Nanobody variants against ribosomal protein bL21

The target was large ribosomal subunit protein bL21 from an unclassified Candidatus Omnitrophota organism.

Target sequence: MFSIIQIGSEQFKVTQGDVIFTNRLKSDKDKTVAIDKVLYYENGTDVRIGQPFLKDVKVTAKVVDHVLDKKVFTFKYSRRKSSSMQKGHRQKLTSLNITKITAN

Starting nanobody, numbered sequentially along the chain: EVQLVESGGGVVQPGGSLRLSCAASGFTLGDYPMYWYRQAAGIERELIASISTRGSTYYADSVKGRFTISRDNSENTMYLQMNSLRAEDTGLYYCVKPKEPYRVLDKENGVWGQGTLVTVSS

Computed backbone of the complex, before any changes:
């Protein structure tokens, strides 16, 4: 049994128990988050495809932590006059535990 | 070689306590968020506790206030102290290391121990 969900511009294939990382959410640690964009659901012979989203499949997650990812460097194929060093930024992420997937 | 070995499981009466250990080898435990999962027969696996690289803890609602996750980086070991045990806590308990600190943790993207069995019976 699994679902495909969308958070922002990203899609995730999830089952219950999974931990996923998405762009930082405003919800606090330990808060429950309802996922409103569910694209797909499969449980044995029960297969549902959203058009674009399923209204009868509920995906619930819980905020595990907010983290700062490692620096991500933009590749530069030219050592231009503006900078001799690659810029780095840290991506702000929220980890979510998928606690419940229910159909109906 | 990365290995996780769980221990400390056993049979206990309701209301009892157990302490689970997860001995890690082949990596530095404190460099990764670490997770405790449980699985009862016929039920999907459940994340019950985690500890971040900075020591921040998370607990599932089903265990909050009864279980405590900790680690000892000098021993490269993670622990789960389980108090006020209930019949519903019966299951196979796994410690889990993600392959990367900030990647999805699913059945393919984690290193799992073999598990230690906890049985809570009256």
């Amino acid at each position: 049994m699994f679902s495909i969900i969308q958070i922002g511009s990203e899609q995730f294939k999830v089952t219950q128990g999974d931990v996923i990382f998405t762009n930082r959410l405003k919800s606090d640690k330990d808060k429950t988050v309802a996922i409103d964009k569910v694209l797909y659901y499969e449980n044995g012979t029960d297969v549902r495809i959203g058009q674009p989203f399923l209204k009868d499949v509920k995906v619930t997650a819980k905020v595990v932590d907010h983290v700062l990812d490692k620096k991500v460097f933009t590749f530069k194929y030219s050592r231009r006059k503006s900078s001799s060093m690659q810029k780095g930024h840290r991506q702000k992420l929220t980890s979510l535990n998928i606690t419940k997937i229910t159909a109906n | 070689e990365v290995q996780l070995v769980e221990s400390g499981g056993g049979v206990v009466q309701p209301g009892g306590s157990l302490r689970l250990s997860c001995a890690a080898s082949g990596f530095t435990l404190g460099d990764y968020p670490m997770y405790w999962y449980r699985q009862a027969a016929g039920i999907e696996r459940e994340l019950i506790a985690s500890i971040s690289t900075r020591g921040s803890t998370y607990y599932a609602d089903s265990v909050k206030g009864r279980f405590t996750i900790s680690r000892d980086n000098s021993e490269n070991t993670m622990y789960l102290q389980m108090n006020s045990l209930r019949a519903e806590d019966t299951g196979l308990y796994y410690c889990v290391k993600p392959k990367e600190p900030y990647r999805v943790l699913d059945k393919e993207n984690g290193v799992w121990g073999q598990g230690t069995l906890v049985t809570v019976s009256s």

All structures, and all gains, losses and ties in binding, were computed rather than measured.

The first variant made the replacements Ser56→Ala and Tyr59→Val in CDR2 of the starting binder, the initial reference. Ser56 had hydrogen-bonded to target Lys29, while Tyr59 had no steady partner. The predicted binding outlook was strongly negative. No reliable pose emerged, so the contacts could not show which replacement did the harm.

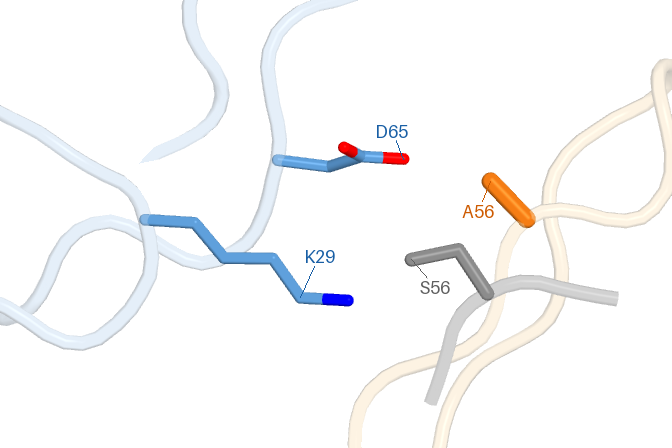
Ser56→Ala beside target Lys29 and Asp65, with the old side chain gray, the new one orange and target residues blue. In every panel, a dashed line is a polar contact in that particular model; the text counts only contacts that most of the models share.

Tyr58→His was paired with Tyr102→Met. Tyr58 in CDR2 had rested on target Val64, and Tyr102 in CDR3 on target Phe21 and Val67. Judged against the reference, the pair left predicted binding about the same and was not kept. His58 lay against target Lys62 and Val64 and hydrogen-bonded to target Asp30, while Met102 touched target Phe21, Asp69 and Leu93. The new contacts may have roughly substituted for the old.

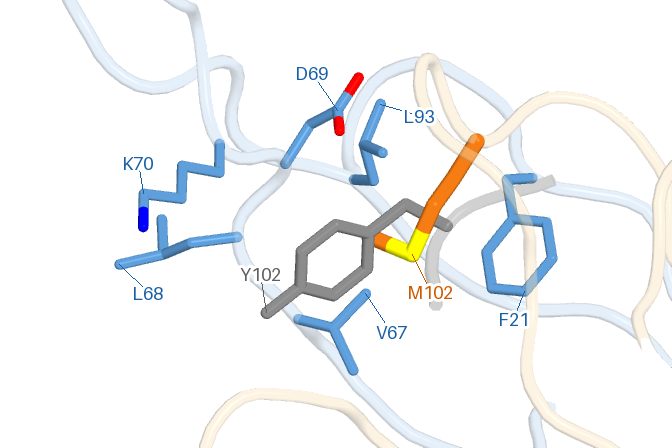
Tyr102→Met near target Phe21, Val67, Asp69 and Leu93.

Ser52→Lys and Ser56→Tyr replaced serines that had, respectively, grazed target Asp65 and bonded to target Lys29. Together they sharply lowered predicted affinity. The binder could not be placed reliably, perhaps because the larger side chains crowded CDR2.

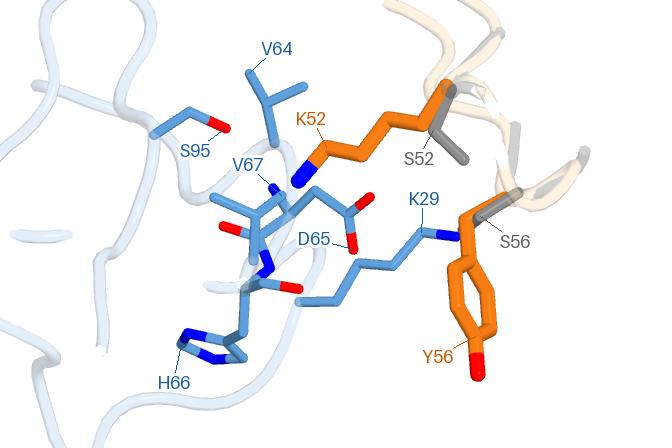
Ser52→Lys and Ser56→Tyr, laid onto the reference pose, near target Lys29, Val64 and Asp65.

Pro101→Val came with Leu105→Asp in CDR3. Pro101 had no lasting contact, whereas Leu105 had touched target Val19 and shared a backbone hydrogen bond with it. The computed outlook was much poorer, with no dependable pose. A carboxylate probably suited the nonpolar valine badly, though its effect was not isolated.

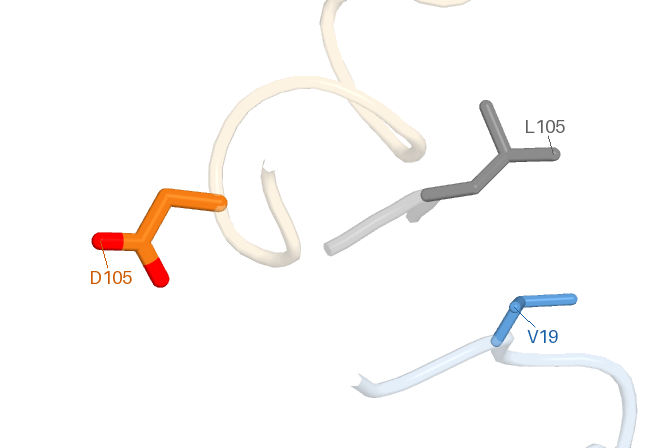
Leu105→Asp, laid onto the reference pose, beside target Val19.

Tyr58→Lys and Tyr102→Met replaced the ring on target Val64 and the ring on target Phe21 and Val67. Relative to the reference, they conferred diminished predicted binding. The binder took a different pose in which neither new residue held a contact. Since Met102 had been tolerated alongside His58, position 58 probably preferred a ring to a flexible cation near target Lys62.

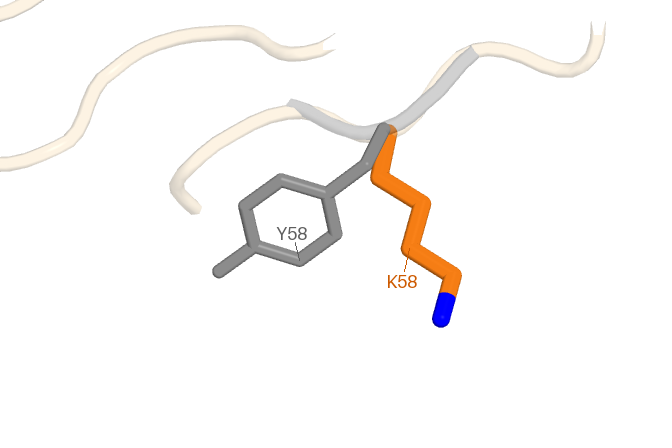
Tyr58→Lys, with the old binder laid onto the new pose and no target residue close enough to draw.

Ser56→Tyr was next combined with Asp106→Phe in CDR3. Ser56 had bonded to target Lys29, and Asp106 had brushed target Asp18. This variant lowered modelled affinity. Phe106 reached target Val19, but Tyr56 only skimmed target Lys29 and Asp65. The added nonpolar contact may have failed to offset a poorer fit in CDR2.

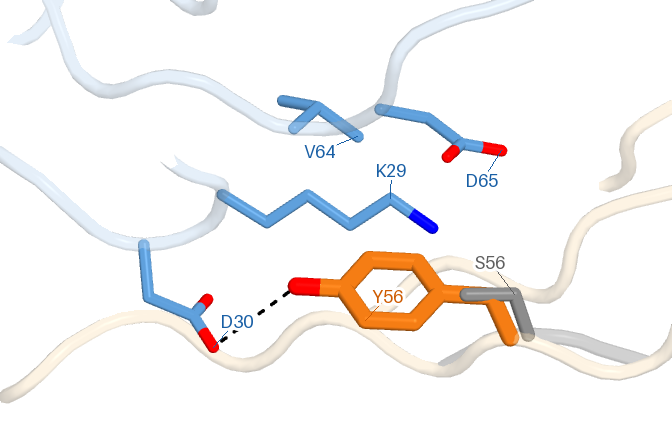
Ser56→Tyr near target Lys29, Asp30, Val64 and Asp65.

Pro101→Trp alone changed a CDR3 residue with no steady partner. The predicted outlook was neutral, and the reference stayed. Trp101 found no partner either, but the pose shifted: binder Arg103 engaged target Glu10 and the backbone of target Phe21, while binder Tyr102 left target Val67. These changes may have balanced out.

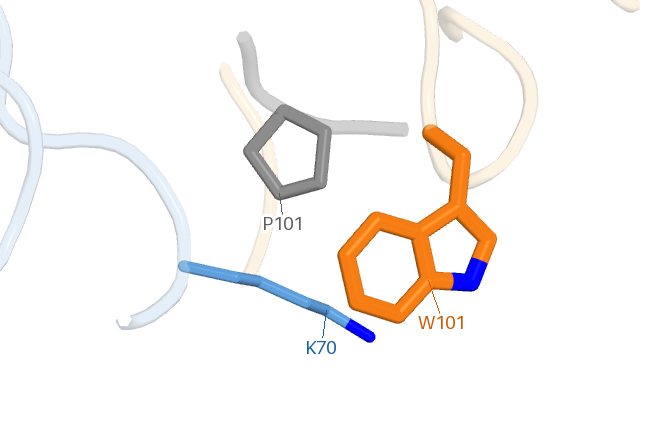
Pro101→Trp near target Lys70, with the old binder laid onto the new pose.

Val104→Lys changed a CDR3 residue that had leaned on target Ile20. Compared with the reference, it conferred improved predicted binding, and this variant became the new reference. Lys104 kept that contact, hydrogen-bonded to the backbone of target Lys13 and formed a salt bridge with target Asp18. Its hydrocarbon stem apparently did valine's job while its amine reached polar groups farther away.

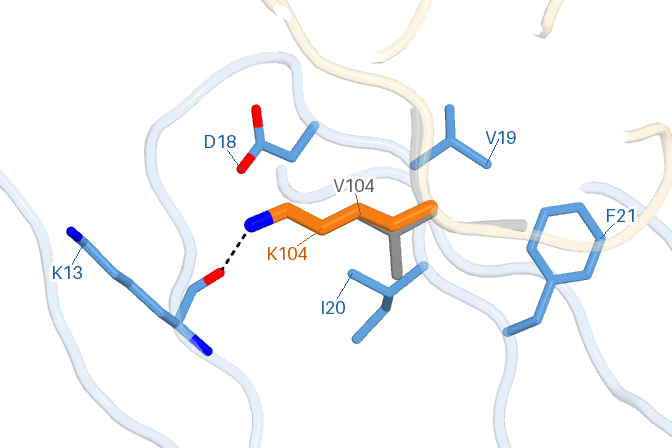
Val104→Lys among target Lys13, Asp18 and Ile20.

Ser56→Arg and Tyr58→Gly replaced the serine bonded to target Lys29 and the ring lying across target Lys62 and Val64. Their effect was a large drop in predicted affinity. In a shifted pose, Arg56 paired with target Asp65 but sat near the like-charged target Lys29, which Gly58 scarcely reached. Repulsion and the missing ring may both have contributed.

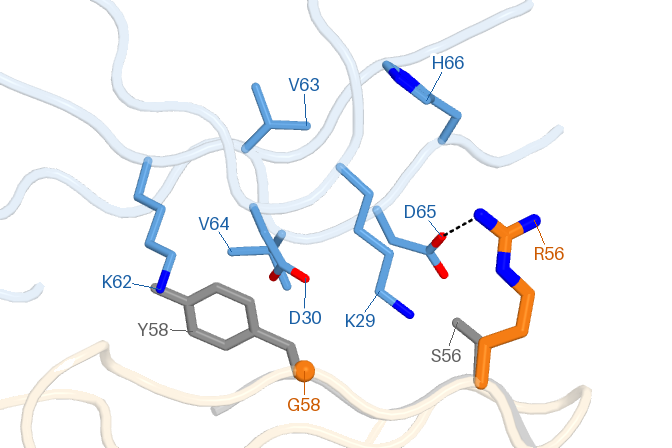
Ser56→Arg and Tyr58→Gly near target Lys29, Lys62, Val64 and Asp65.

Tyr58→Phe was joined by Pro98→Leu in CDR3. Tyr58 had covered target Lys62 and Val64, and Pro98 had no stable contact. The predicted outlook was positive, and both replacements entered the reference. Phe58 preserved the ring contacts and Leu98 met target Phe21, although binder Lys104 lost its salt bridge. The new hydrophobic contact was a plausible cause, but neither replacement was tried alone.

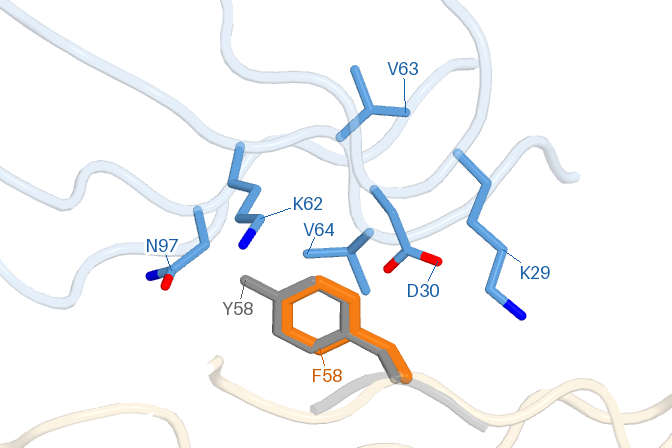
Tyr58→Phe beside target Lys62 and Val64.

Tyr35→His altered a CDR1 residue in light contact with target Val19 and Phe21. Against the reference, it conferred greatly diminished predicted binding. No trustworthy pose remained. Such faint contacts did not explain the loss; the tyrosine may have supported the binder's own loops.

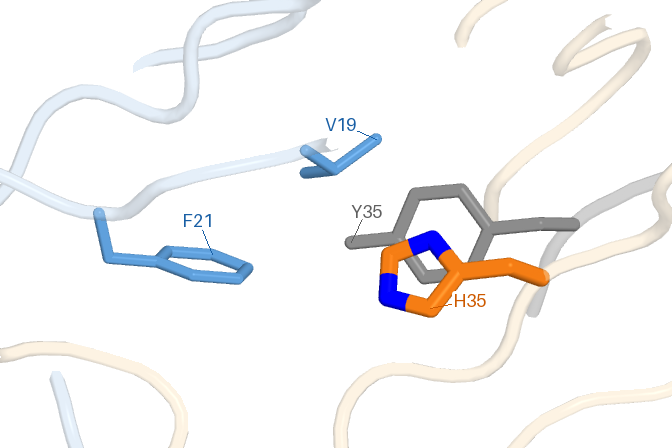
Tyr35→His near target Val19 and Phe21.

Thr57→Ser accompanied Pro101→Gly. The backbone of Thr57 in CDR2 had hydrogen-bonded to target Lys29, while Pro101 still lacked a partner. The pair raised predicted affinity and was carried forward. Ser57 kept the backbone bond, Gly101 made no steady contact, and binder Ser56 lost its bond to target Lys29. The contacts did not explain the gain, though glycine may have let CDR3 settle more easily.

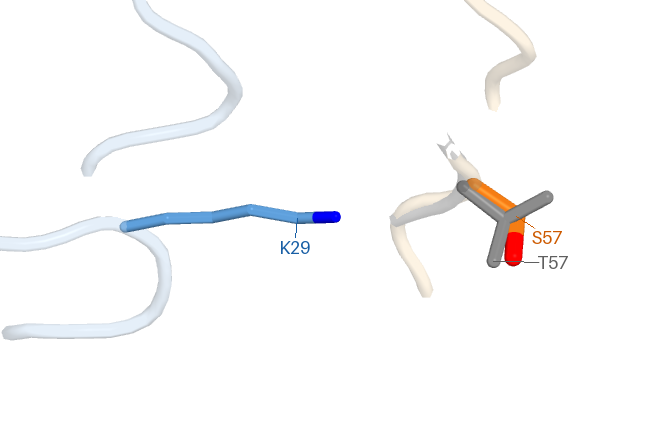
Thr57→Ser beside target Lys29.

Arg103→His and Leu105→Phe both lay in CDR3. In the reference, Arg103 formed salt bridges with target Glu10 and Asp69, touched target Phe21 and Leu93, and bonded backbone to backbone with that phenylalanine. Leu105 held target Val19. The computed outlook was strongly negative. His103 merely grazed target Phe21, and Phe105 touched target Val19 and Phe21 without a backbone bond. Losing charge pairing and backbone pairing together probably outweighed the added aromatic surface.

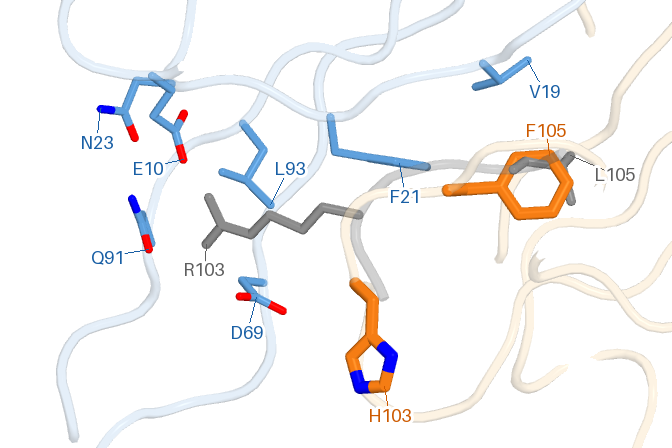
Arg103→His and Leu105→Phe near target Glu10, Val19, Phe21 and Asp69.

Phe58→Tyr and Glu100→Asp changed the ring on target Lys62 and Val64 and a CDR3 acid salt-bridged to target Lys70. Judged against the reference, they made no clear difference to predicted binding and were not adopted. Tyr58 kept the ring contacts, while the shorter Asp100 lost the bridge, suggesting that it contributed little.

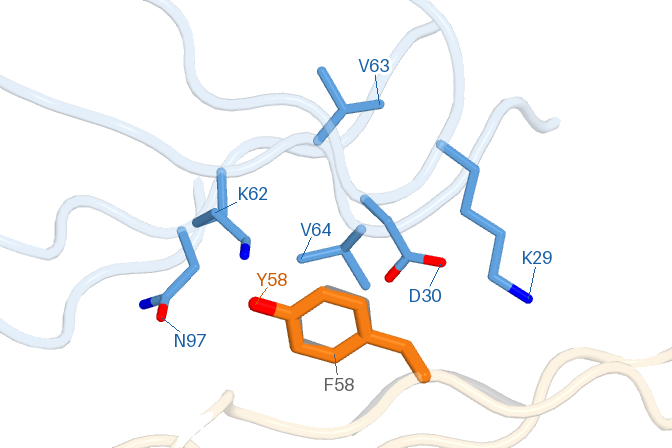
Phe58→Tyr beside target Lys62 and Val64.

Arg103→Lys alone replaced the residue spanning target Glu10, Asp69, Phe21 and Leu93. It lowered expected affinity. Lys103 retained the bridge to target Glu10 and the backbone bond, but lost target Asp69 and the nonpolar contacts. Charge alone seemed insufficient without arginine's broad, flat guanidinium group.

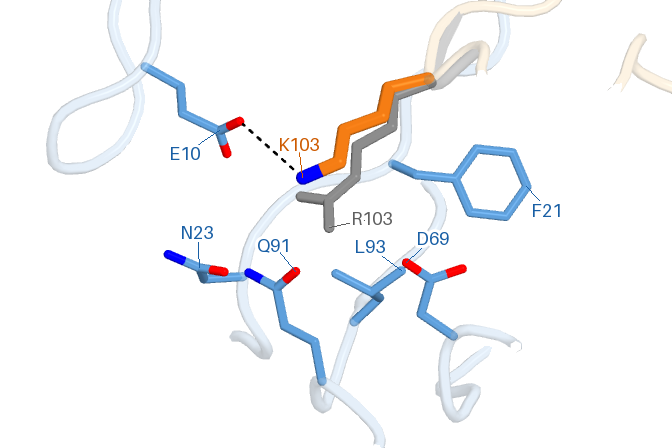
Arg103→Lys among target Glu10, Phe21, Asp69 and Leu93.

Ser57→Thr and Glu100→Asp altered the partners of target Lys29 and Lys70, respectively. The predicted outlook was neutral, leaving the reference in place. Thr57 kept the backbone bond, binder Ser56 regained target Lys29, and Asp100 hardly reached target Lys70. This tolerance of threonine hinted that Gly101 had mattered more in the earlier gain.

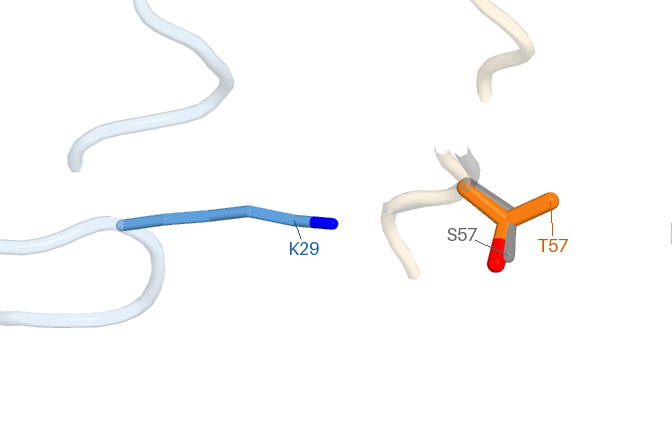
Ser57→Thr beside target Lys29.

Arg103→His was then paired with Leu105→Ile, changing the arginine that bridged target Glu10 and Asp69 and the leucine on target Val19. Relative to the reference, the pair conferred much weaker predicted binding. The backbone bonds survived and His103 hydrogen-bonded to target Asp69, but its salt bridges were gone, and the Ile105 side chain met target Phe21 instead of Val19. Backbone pairing apparently could not make up for these side-chain changes.

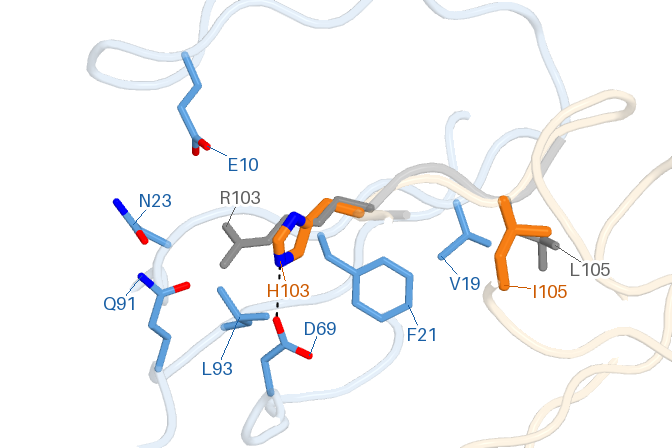
Arg103→His and Leu105→Ile near target Glu10, Val19, Phe21 and Asp69.

Ser50→Trp and Ser52→Ile replaced CDR2 serines that had lightly touched target Val64 and Asp65, respectively. They cut modelled affinity severely. No convincing pose was found, possibly because this face had little room for bulky groups.

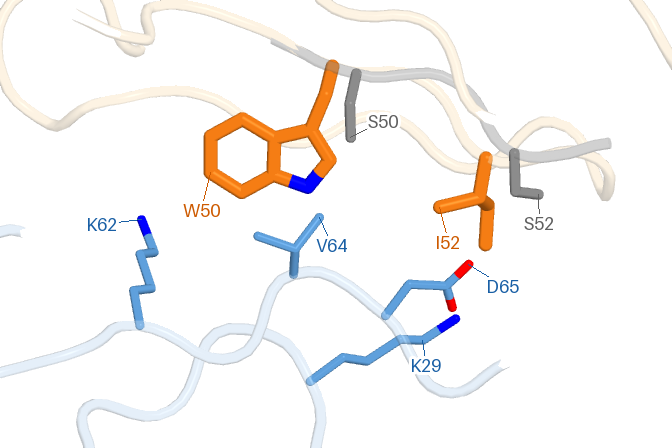
Ser50→Trp and Ser52→Ile near target Lys29, Lys62, Val64 and Asp65.

Glu100→Tyr replaced the acid paired with target Lys70. The predicted outlook was negative. Tyr100 held no contact, binder Tyr37 no longer pressed against target Gly17, and binder Lys64 lost its bridge to target Asp30. Because aspartate had been tolerated without a salt bridge, lost negative charge or added bulk seemed likelier causes than the broken pair itself.

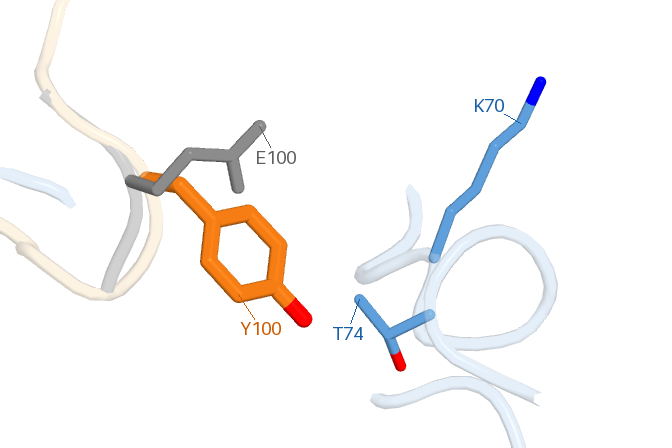
Glu100→Tyr near target Lys70 and Thr74.

The best design overall carried Thr57→Ser, Tyr58→Phe, Pro98→Leu, Pro101→Gly and Val104→Lys, and was predicted to bind far better than the start.

Final sequence: EVQLVESGGGVVQPGGSLRLSCAASGFTLGDYPMYWYRQAAGIERELIASISTRGSSFYADSVKGRFTISRDNSENTMYLQMNSLRAEDTGLYYCVKLKEGYRKLDKENGVWGQGTLVTVSS

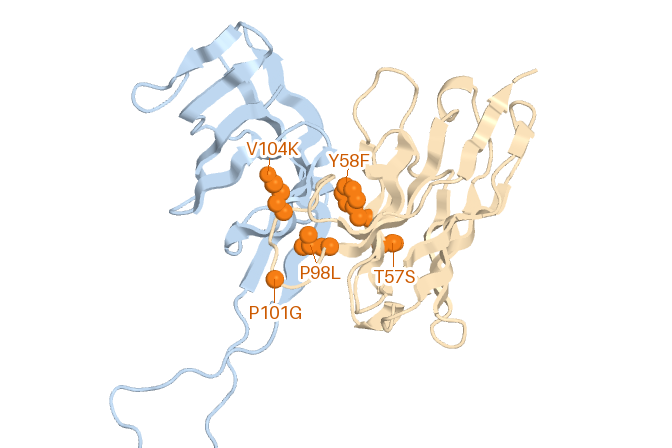
The whole final complex, with the target pale blue, the binder pale orange and side chains that differ from the start as orange spheres.

Against this target, the predictions favored a CDR3 that paired its backbone with target Val19 and Phe21. They preferred arginine at binder position 103 to span target Glu10 and Asp69, lysine at 104 to reach past target Ile20 to the backbone of target Lys13, and leucine at 105 against target Val19. Either acid served at binder position 100, near target Lys70. Binder Leu98, on target Phe21, and binder Gly101 each belonged to a favored pair of replacements.

In CDR2, the predictions favored a ring at 58 over target Lys62 and Val64, serine or threonine at 57 beside target Lys29, and the original serines at 50, 52 and 56, although those were changed only in paired replacements. They argued against adding bulk at those serines, removing the ring at 58, putting histidine at 35 or tyrosine at 100, and giving up binder Arg103, even for lysine.